# Substitutions in a minibinder against an actinomycete PALP domain protein

The surface that this binder covers is largely nonpolar, formed by two helical segments and neighboring loops that also expose backbone groups for hydrogen bonding. It belongs to a tryptophan synthase beta chain-like PALP domain-containing protein from Actinomycetes. The binder is a helical miniprotein of 89 residues.

Target sequence: MRREGARPYLIPFGGSSSLGARGYVDGGNELLVQLPEARHVVVAVGSGGTMAGLIGALGEERVLGVHCGAVSEPASAVAGFAGGLTGRSVTPGALRIRTDQVGAGYGVLNEPVLEAMRTAATLEGIVLDPVYSGRAMAGLIQAVRDGDVRRGERTVFLHSGGLPGLFGHAQTVHRCVTALHGFKAV

Starting binder: SPGDIKPIPEFLKIWNSMSKEEKERSIQSALEIVSLVFGNDPDLLRKFRNFFEAIDTGKVEEAVSEFNEEQLKILRMFLRSHGVIPPPN

Structure prediction before any mutation:
Amino acid sequence: MRREGARPYLIPFGGSSSLGARGYVDGGNELLVQLPEARHVVVAVGSGGTMAGLIGALGEERVLGVHCGAVSEPASAVAGFAGGLTGRSVTPGALRIRTDQVGAGYGVLNEPVLEAMRTAATLEGIVLDPVYSGRAMAGLIQAVRDGDVRRGERTVFLHSGGLPGLFGHAQTVHRCVTALHGFKAV
Amino acid sequence: SPGDIKPIPEFLKIWNSMSKEEKERSIQSALEIVSLVFGNDPDLLRKFRNFFEAIDTGKVEEAVSEFNEEQLKILRMFLRSHGVIPPPN
């Protein structure tokens, strides 16, 4: 299982603005001090604020985002937020954003995500959500399979969940659970 | 031990800022995640709901005491994963 050298961060409810992302600039700077050898920091991409903040501290090459389907143009959203935070041009095409874990849609069944959630709970004792952190974990698993993350490369999985995050996505969590049950019934 | 499950001040600031409707949606989301990962166990889900409700009534210790040993492991795992209690040392 992946290393989780960074502490989980609570993101205030509704924190999709550049202000919320600024807290992750600080978190990324702390991570860099504690684990300067970190090669990949893996994060869910909802609004893009978390990834943008981490890019501000760590640079584009160290941050691997996993798109969750919340916005139509995740690369542009992240680049916009990161540009605002850093004052430099951030090229959307240079960002490491996986788009392979959206499945049928933002709030819809994804069997690889369910498997990632159960694996994380069993092997690491970490309870993920099926919308954001579960998709991020499924994306990391696939990145290892296809060589985007290689064995031996120090990898940090950033779990930025919290009760405000759960609360902001309760309807989406319900739709994911309902879709999974309906899929099995069919 | 039940006595070590106490929501941290950072979580309580967020929780206390939430409306009754926001809290209920969050509780329901928590129950759905627990069911998805650990199975649909009505006794466990009832105890999870009681735990979150007890935060507002100040009866967290009583709510935690109702969890059996295996259920307590699940509760700690969930609470740590979501920033309600501190991570393990």
């Amino acid at each position: 299982m992946r290393r989780e050298g960074a502490r989980p961060y609570l993101i205030p409810f509704g924190g999709s603005s550049s202000l919320g992302a600024r807290g992750y600039v600080d978190g990324g700077n702390e991570l860099l001090v504690q684990l300067p050898e970190a090669r990949h920091v893996v994060v869910a991409v909802g609004s893009g604020g978390t990834m943008a903040g981490l890019i501000g501290a760590l640079g584009e090459e160290r941050v691997l985002g996993v798109h969750c389907g919340a916005v139509s143009e995740p690369a542009s959203a992240v680049a916009g937020f990161a540009g605002g935070l850093t004052g430099r041009s951030v090229t959307p095409g240079a960002l490491r954003i996986r788009t392979d874990q959206v499945g049928a849609g933002y709030g819809v069944l994804n069997e690889p995500v369910l498997e990632a959630m159960r694996t994380a709970a069993t092997l690491e004792g970490i309870v993920l959500d099926p919308v954001y952190s579960g998709r991020a974990m499924a994306g990391l698993i696939q990145a290892v399979r296809d060589g985007d993350v290689r064995r031996g490369e120090r990898t940090v999985f950033l779990h930025s969940g919290g009760l405000p995050g759960l609360f902001g996505h309760a309807q989406t969590v319900h739709r994911c659970v309902t879709a999974l049950h309906g899929f099995k019934a069919v | 031990s039940p006595g070590d499950i106490k929501p941290i001040p950072e979580f309580l600031k967020i929780w206390n800022s939430m409306s009754k409707e926001e809290k209920e949606r969050s509780i329901q989301s928590a129950l759905e995640i627990v069911s998805l990962v650990f199975g649909n166990d009505p006794d466990l889900l009832r105890k999870f709901r009681n735990f979150f409700e007890a935060i507002d009534t100040g009866k967290v210790e009583e709510a935690v005491s109702e969890f059996n040993e295996e259920q307590l492991k699940i509760l700690r795992m969930f609470l740590r994963s979501h920033g309600v209690i501190p991570p393990p040392n």

All structures and binding outcomes described here are computational estimates, and none has been measured. Each design makes substitutions in the best binder so far, called the parent, and is compared with it.

1. Applied to the starting binder, Lys23Leu is predicted to be neutral for binding. Position 23 lies in helix 2, where neither lysine nor leucine keeps a contact with the target, so the added hydrophobic group apparently has no partner across the interface. The parent is unchanged.

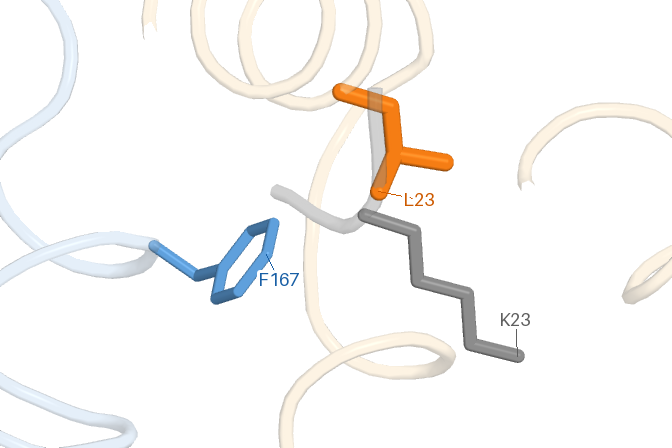
Lys23Leu is shown with target Phe167, with the old side chain in gray, the new one in orange and the target in blue. Only one of the repeated predictions is pictured each time, with dashes for its possible hydrogen bonds; the discussion ignores those that don't recur across predictions.

2. Glu22Arg gives a predicted affinity about equal to the parent's. The glutamate, also in helix 2, has no lasting contact, and the longer arginine only grazes target Phe167 and Gly168. Reversing a charge at this edge seems to matter little, and the substitution is not kept.

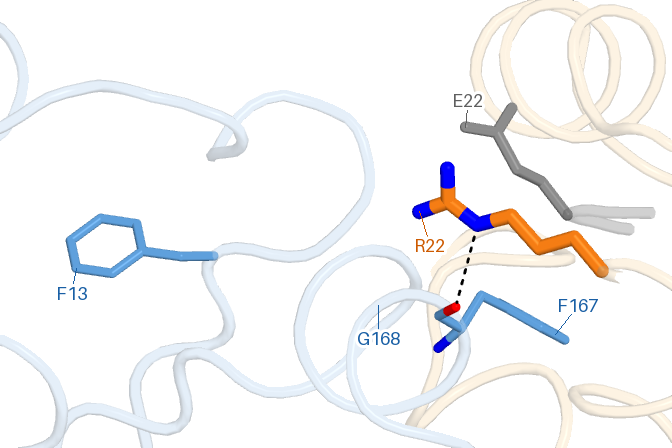
Glu22Arg is shown with target Phe13, Phe167 and Gly168.

3. Predicted binding with Arg25Tyr + Phe38Tyr + Met77Thr worsens greatly. In the parent, Arg25 just brushes target Ala170, whereas Phe38 in helix 2 and Met77 in helix 5 both cover target Ala121 and Val127. The new design cannot be placed reliably on the target. An added hydroxyl and a short, polar threonine may suit that nonpolar patch poorly, but the individual effects cannot be separated. The parent stands.

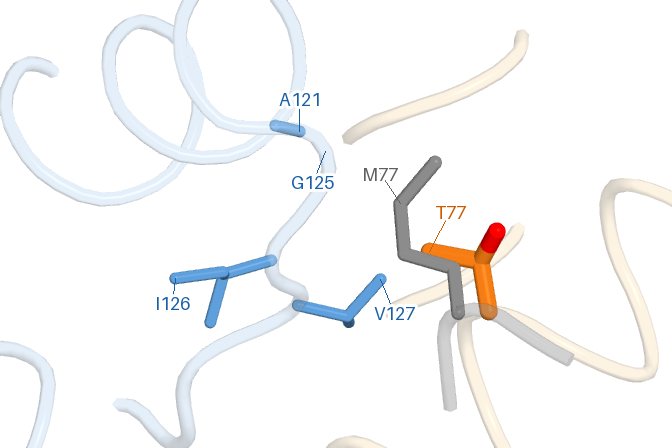
Met77Thr is shown with target Ala121, Gly125, Ile126 and Val127.

4. In the Ile33Lys design, the modelled association with the target is far weaker than in the parent. Ile33, in helix 2, rests against target Asp129 and Pro130, and with lysine no dependable binding mode emerges. Although the aspartate might seem to invite a salt bridge, the cost of burying a charge probably outweighs it. Isoleucine stays.

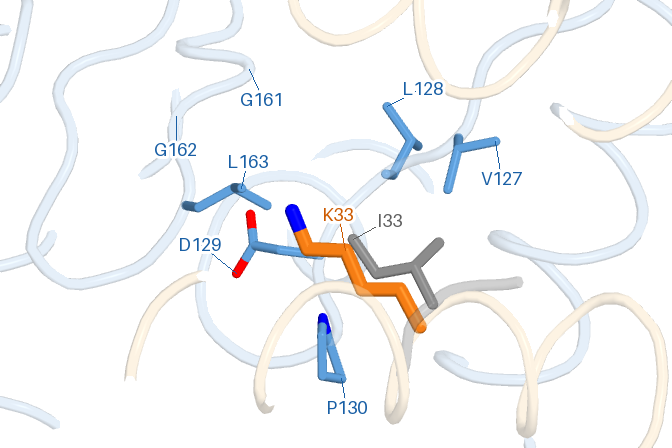
Ile33Lys is shown with target Val127, Leu128, Asp129 and Pro130.

5. With Arg25Gln + Glu32Lys + His82Phe in place, the binder is expected to bind better. In helix 5, His82 contacts target Val127 and Leu166 and forms a hydrogen bond to the Val127 backbone. Phenylalanine gives up that bond but extends the packing to target Leu128, Asp129 and Phe167, suggesting that the site suits a nonpolar ring. In helix 2, Gln25 lies against target Ala170, Gln171 and His174, while position 32 leaves His174 for target Val177 and Leu180. Any of these changes could contribute, and all three pass into the new parent.

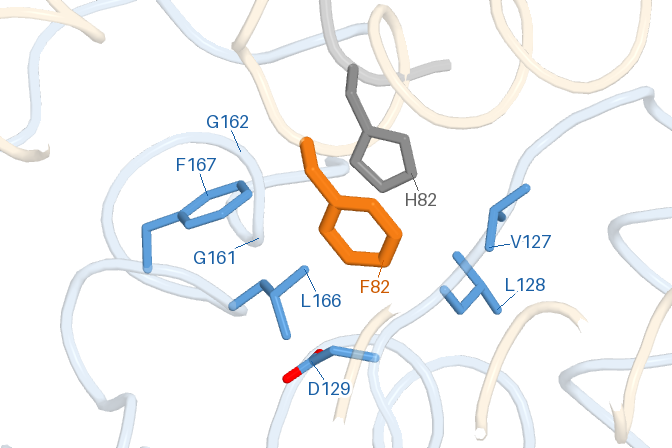
His82Phe is shown with target Val127, Leu128, Asp129, Leu166 and Phe167.

6. The complex bearing Gln25Arg + Ser29Ala + Pro87Val is predicted to be tighter than the parent's. The substituted residues offer no obvious reason: Arg25 retains only glancing contacts, Ala29 loses the serine's hydrogen bond to the backbone of target His174, and loop residue 87 leaves target Pro12. Elsewhere, however, binder Met18, Ile33 and Phe38 gain contacts with target Gly168, Leu180 and Ala121, respectively. Helix 2 may therefore be settling into a better position. This design becomes the parent.

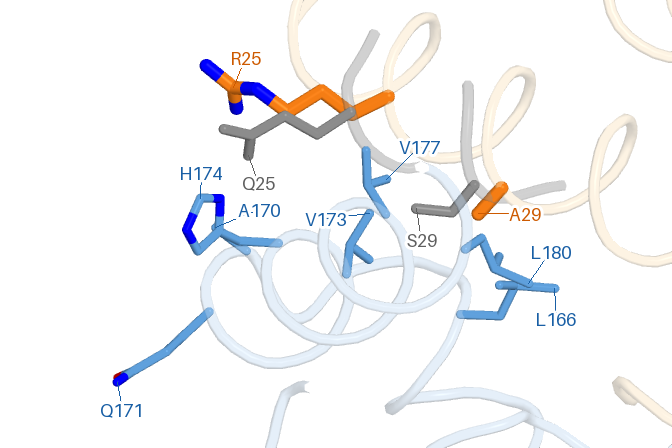
Ser29Ala and Gln25Arg are shown with target Leu166, Val173, His174, Val177 and Leu180.

7. Met77Leu is predicted to be detrimental to binding. Methionine spans target Ala121, Gly125 and Val127, whereas the shorter, branched leucine reaches only Gly125. The lost contacts need not be the cause, since leucine's shape may itself fit poorly here. The parent keeps methionine.

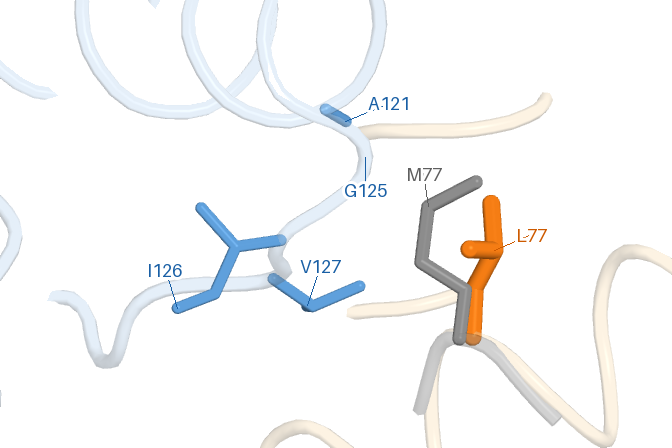
Met77Leu is shown with target Ala121, Gly125, Ile126 and Val127.

8. Phe38Tyr + Phe82Tyr + Val87Pro lowers the computed affinity relative to the parent. Tyr38 keeps target Val127 but loses Ala121, and binder Met77 loses both. Tyr82 forms hydrogen bonds to the backbone of target Leu128 and Asp129, while position 87 stays out of contact. A hydroxyl must shed water to enter an interface, and the new bonds may not repay that cost and the lost packing. The design is set aside.

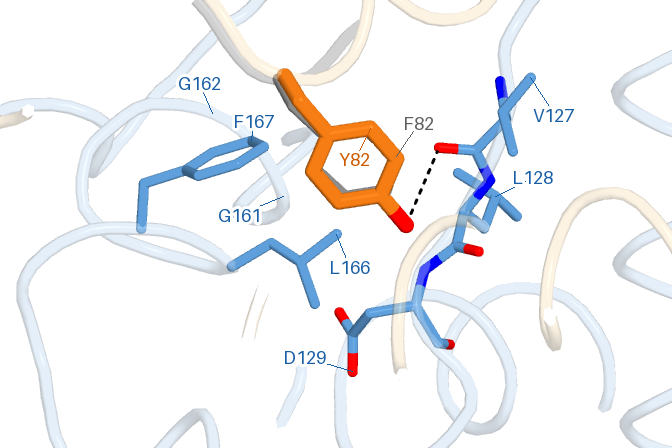
Phe82Tyr is shown with target Val127, Leu128, Asp129, Leu166 and Phe167.

9. Predicted binding with Met77Asn holds at about the parent's level. Like leucine in design 7, asparagine touches only target Gly125, so methionine's contacts with target Ala121 and Val127 appear dispensable. The contacts do not explain why asparagine is tolerated and leucine is not. With no clear gain, Met77 remains.

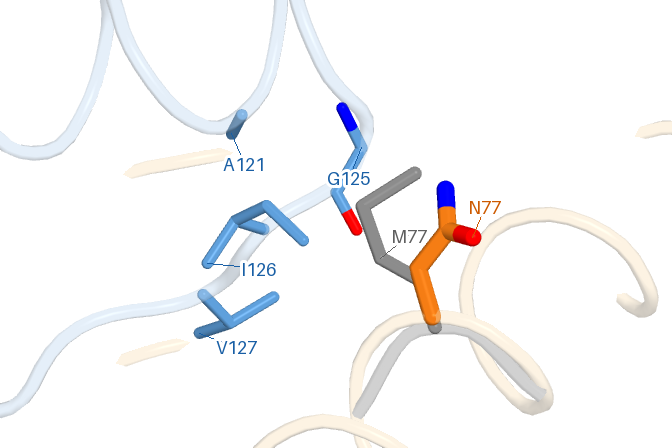
Met77Asn is shown with target Ala121, Gly125, Ile126 and Val127.

10. In the Gln28Trp design, the modelled association is stronger than in the parent. Gln28, in helix 2, has no persistent contact in the parent, but tryptophan lies across Val177, Leu180 and His181 on a target helix. Its broad indole ring probably buries surface that glutamine leaves uncovered. Because it is made alone, this substitution can be credited with the gain, and it is carried into the new parent.

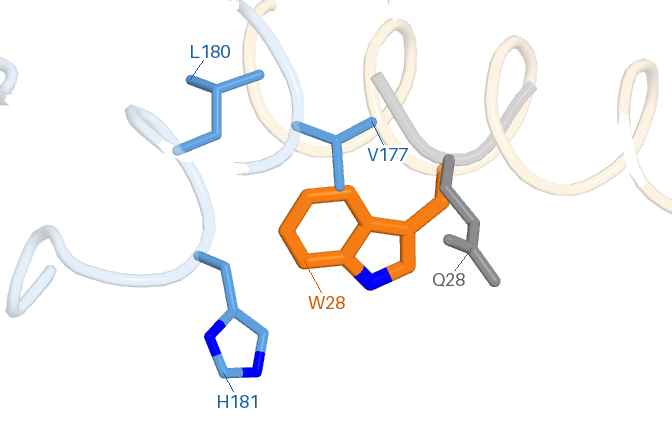
Gln28Trp is shown with target Val177, Leu180 and His181.

11. With Ile33Tyr in place, the binder is expected to bind much less well. Isoleucine sits among target Pro130, Leu166 and Leu180. Tyrosine instead meets target Met117, Val127 and Leu128, with a hydrogen bond to the Leu128 backbone, and binder Phe78 loses its contact with Val127. The ring seems too large for the original niche, and the new bond does not compensate. The parent is retained.

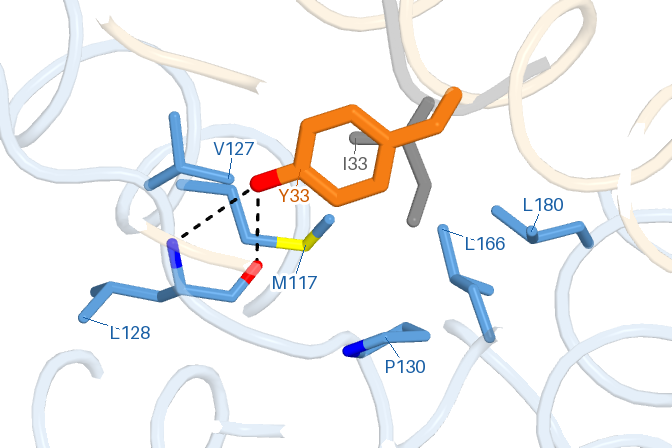
Ile33Tyr is shown with target Met117, Val127, Leu128, Pro130, Leu166 and Leu180.

12. The complex bearing Phe11Met + Trp15Ile + Gly83Phe is predicted to be far looser than the parent's. Phe11 and Trp15, in helix 1, both press against target Phe167. Met11 merely skims target Pro164, and neither Ile15 nor loop residue Phe83 finds a steady partner. Losing the aromatic packing is a plausible cause, although replacing a flexible glycine could also strain the loop. None of the substitutions is kept.

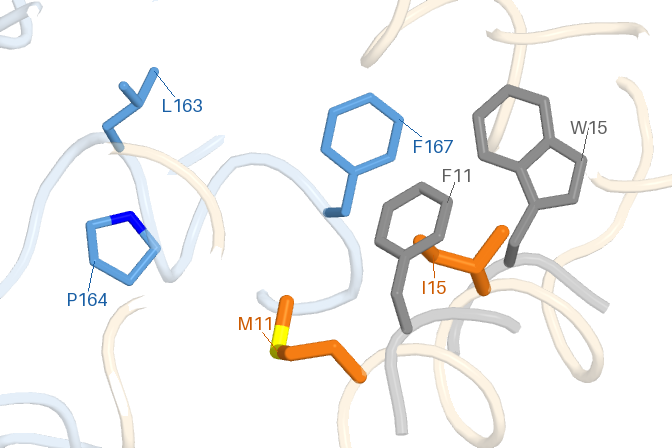
Phe11Met and Trp15Ile are shown with target Leu163, Pro164 and Phe167.

13. Val37Asp + Phe52Ile + Ser81Glu is predicted to be severely detrimental to binding. In the parent, Val37 contacts target Met117 and Arg118, Phe52 in helix 3 meets target Phe167, and Ser81 in helix 5 forms a hydrogen bond to the backbone of target Val127. The design yields no trustworthy arrangement of the complex. Two carboxylates at closely packed positions may be costly, as may the lost ring. The parent stands.

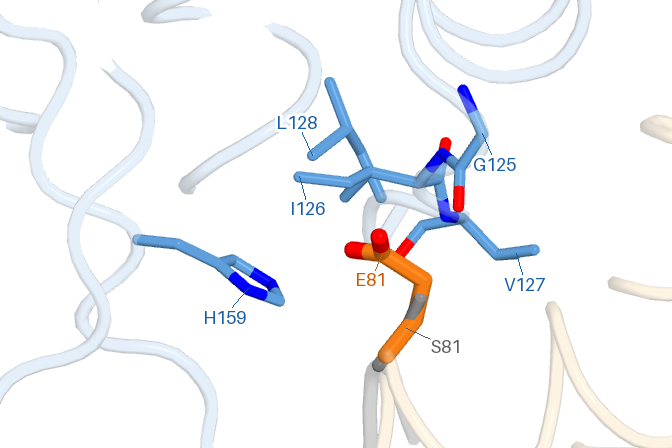
Ser81Glu, overlaid on the parent's pose, is shown with target Gly125, Val127, Leu128 and His159.

14. Ile8Val + Ile33Val + Ser81Ile sharply lowers the computed affinity. The binder's placement is again uncertain, so only the parent's contacts offer clues. Loop residue Ile8 scarcely reaches target Leu163, whereas Ile33 is well enclosed, and valine there could leave a cavity. Isoleucine at 81 adds bulk and lacks a hydroxyl for the backbone of target Val127. The design is discarded.

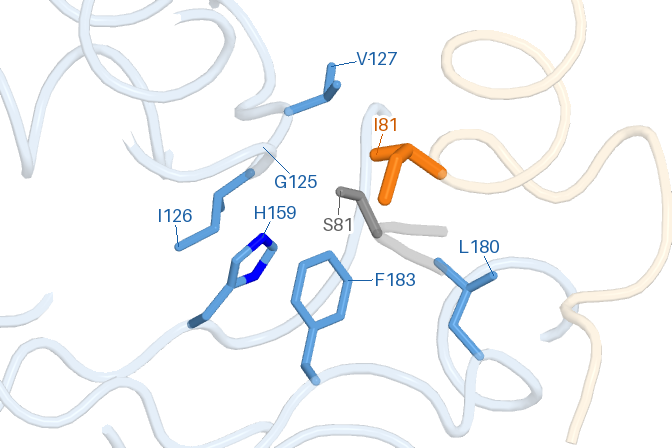
Ser81Ile is shown with target Gly125, Ile126, Val127 and His159.

15. Predicted binding with Leu36Asp worsens. This helix 2 residue forms a hydrogen bond to target Arg118 through its own backbone, and that bond survives. Its packing shifts from target Phe183 to Ala185, however, and binder Phe78 loses target Val127. Even beside an arginine, a nonpolar side chain appears more useful than a negative charge. Leucine stays.

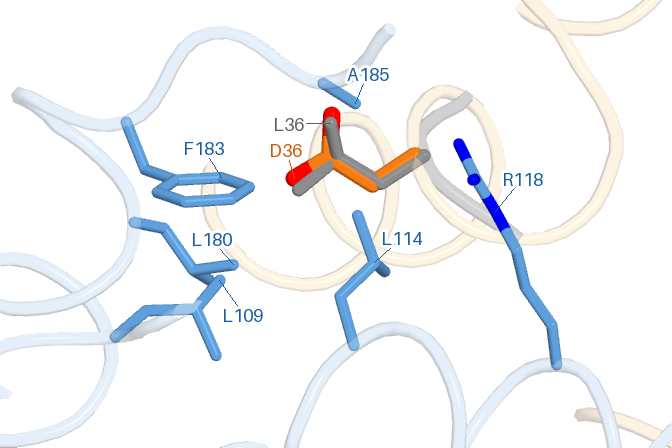
Leu36Asp is shown with target Leu114, Arg118, Phe183 and Ala185.

16. In the Ile14Val + Leu36Ile + Ser81Glu design, the modelled association is far weaker than in the parent. Val14, in helix 1, loses target Leu163, while Ile36 keeps target Phe183 and adds Leu114 and Met117. Glu81 exchanges the hydrogen bond to the backbone of target Val127 for one to target His159, and binder Ile33, Val37 and Phe38 each lose some packing. Replacement of Ser81 is common to designs 13, 14 and 16, which makes it a suspect, though none isolates it. The parent is unchanged.

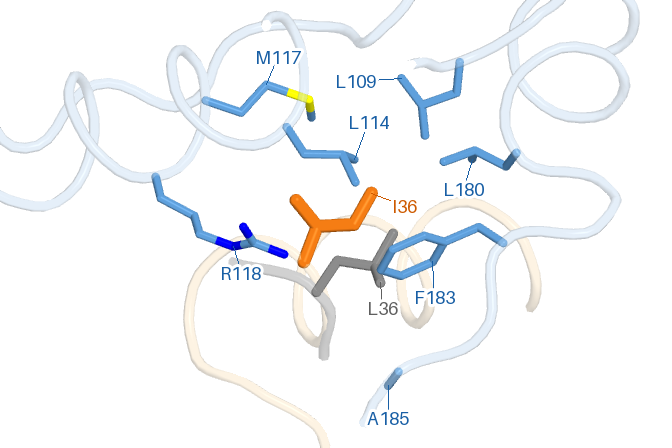
Leu36Ile is shown with target Leu114, Met117, Arg118 and Phe183.

17. With Lys32Arg + Leu36Val + Phe82Tyr in place, the binder is expected to bind less well. Arg32 preserves the contact with target Leu180, but the shorter Val36 trades target Phe183 for Leu114. Tyr82 forms hydrogen bonds to the backbone of target Val127, Leu128 and Asp129, while no longer packing against the latter two. As in design 8, added hydrogen bonds accompany a poorer prediction, although the other substitutions may share responsibility. The design is not adopted.

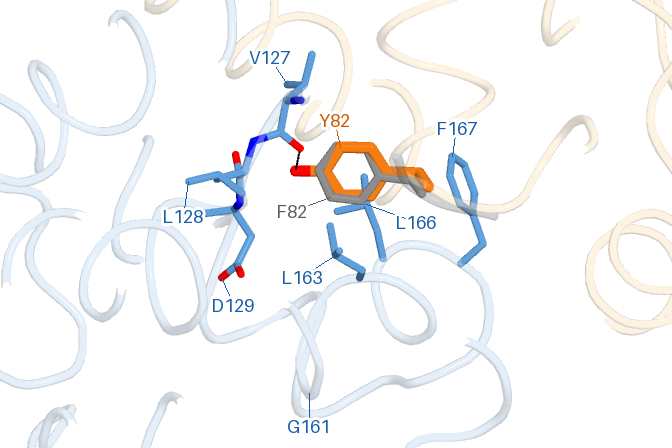
Phe82Tyr is shown with target Val127, Leu128, Asp129, Leu163 and Leu166.

18. The complex bearing Leu36Asn + Phe67Leu + Met77His is predicted to be much looser than the parent's. No reliable geometry is available to explain it. Asparagine may forfeit leucine's packing against target Phe183, and histidine may fit poorly beside target Gly125. Loop residue Phe67 has no stable target contact in the parent, but could support the binder's own fold. The parent is retained.

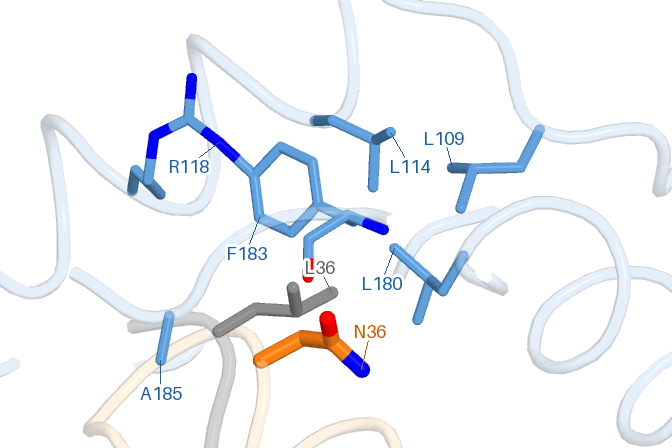
Leu36Asn is shown with target Leu114, Arg118, Phe183 and Ala185.

The best binder overall is design 10, which has a confidently modelled interface and is predicted to bind far better than the starting sequence. It carries Gln28Trp + Ser29Ala + Glu32Lys + His82Phe + Pro87Val, position 25 having returned to arginine.

Final binder: SPGDIKPIPEFLKIWNSMSKEEKERSIWAALKIVSLVFGNDPDLLRKFRNFFEAIDTGKVEEAVSEFNEEQLKILRMFLRSFGVIPVPN

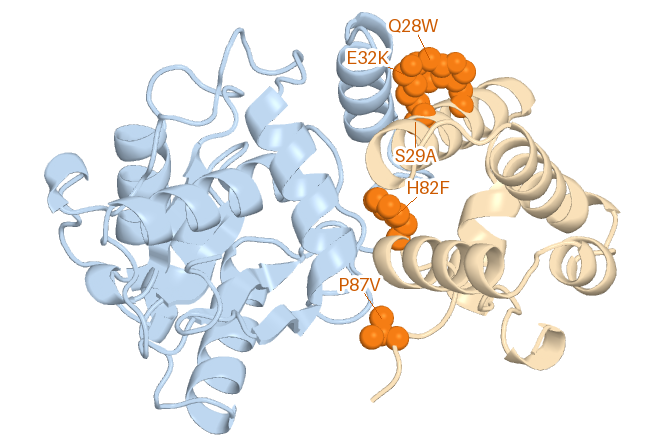
The final complex shows the target in pale blue and the binder in pale orange, with side chains that differ from the start as orange spheres.

Against this target, the predictions favor a closely fitted, mostly nonpolar face. On binder helix 2, this means tryptophan at 28 to cover target Val177, Leu180 and His181, isoleucine at 33 among target Pro130, Leu166 and Leu180, and leucine at 36 against target Phe183. Single substitutions support each of these choices. Combined substitutions suggest, less directly, keeping binder Val37 and Phe38 nonpolar and keeping aromatic rings at binder positions 11, 15 and 52 around target Phe167. On helix 5, they favor a small serine at 81 that can bond to the backbone of target Val127, and phenylalanine at 82 between the target's loops. Binder Ala29, Lys32 and Val87 arrive in favorable combinations, but their separate worth is unknown.

The predictions disfavor lysine or a bulky ring at binder position 33, aspartate at 36, and leucine at 77, where methionine and asparagine serve about equally. Designs that enlarge Ser81 or put tyrosine at 38 or 82 also fare worse. On this surface, a new hydrogen bond is not expected to help when it comes at the expense of well-fitted packing.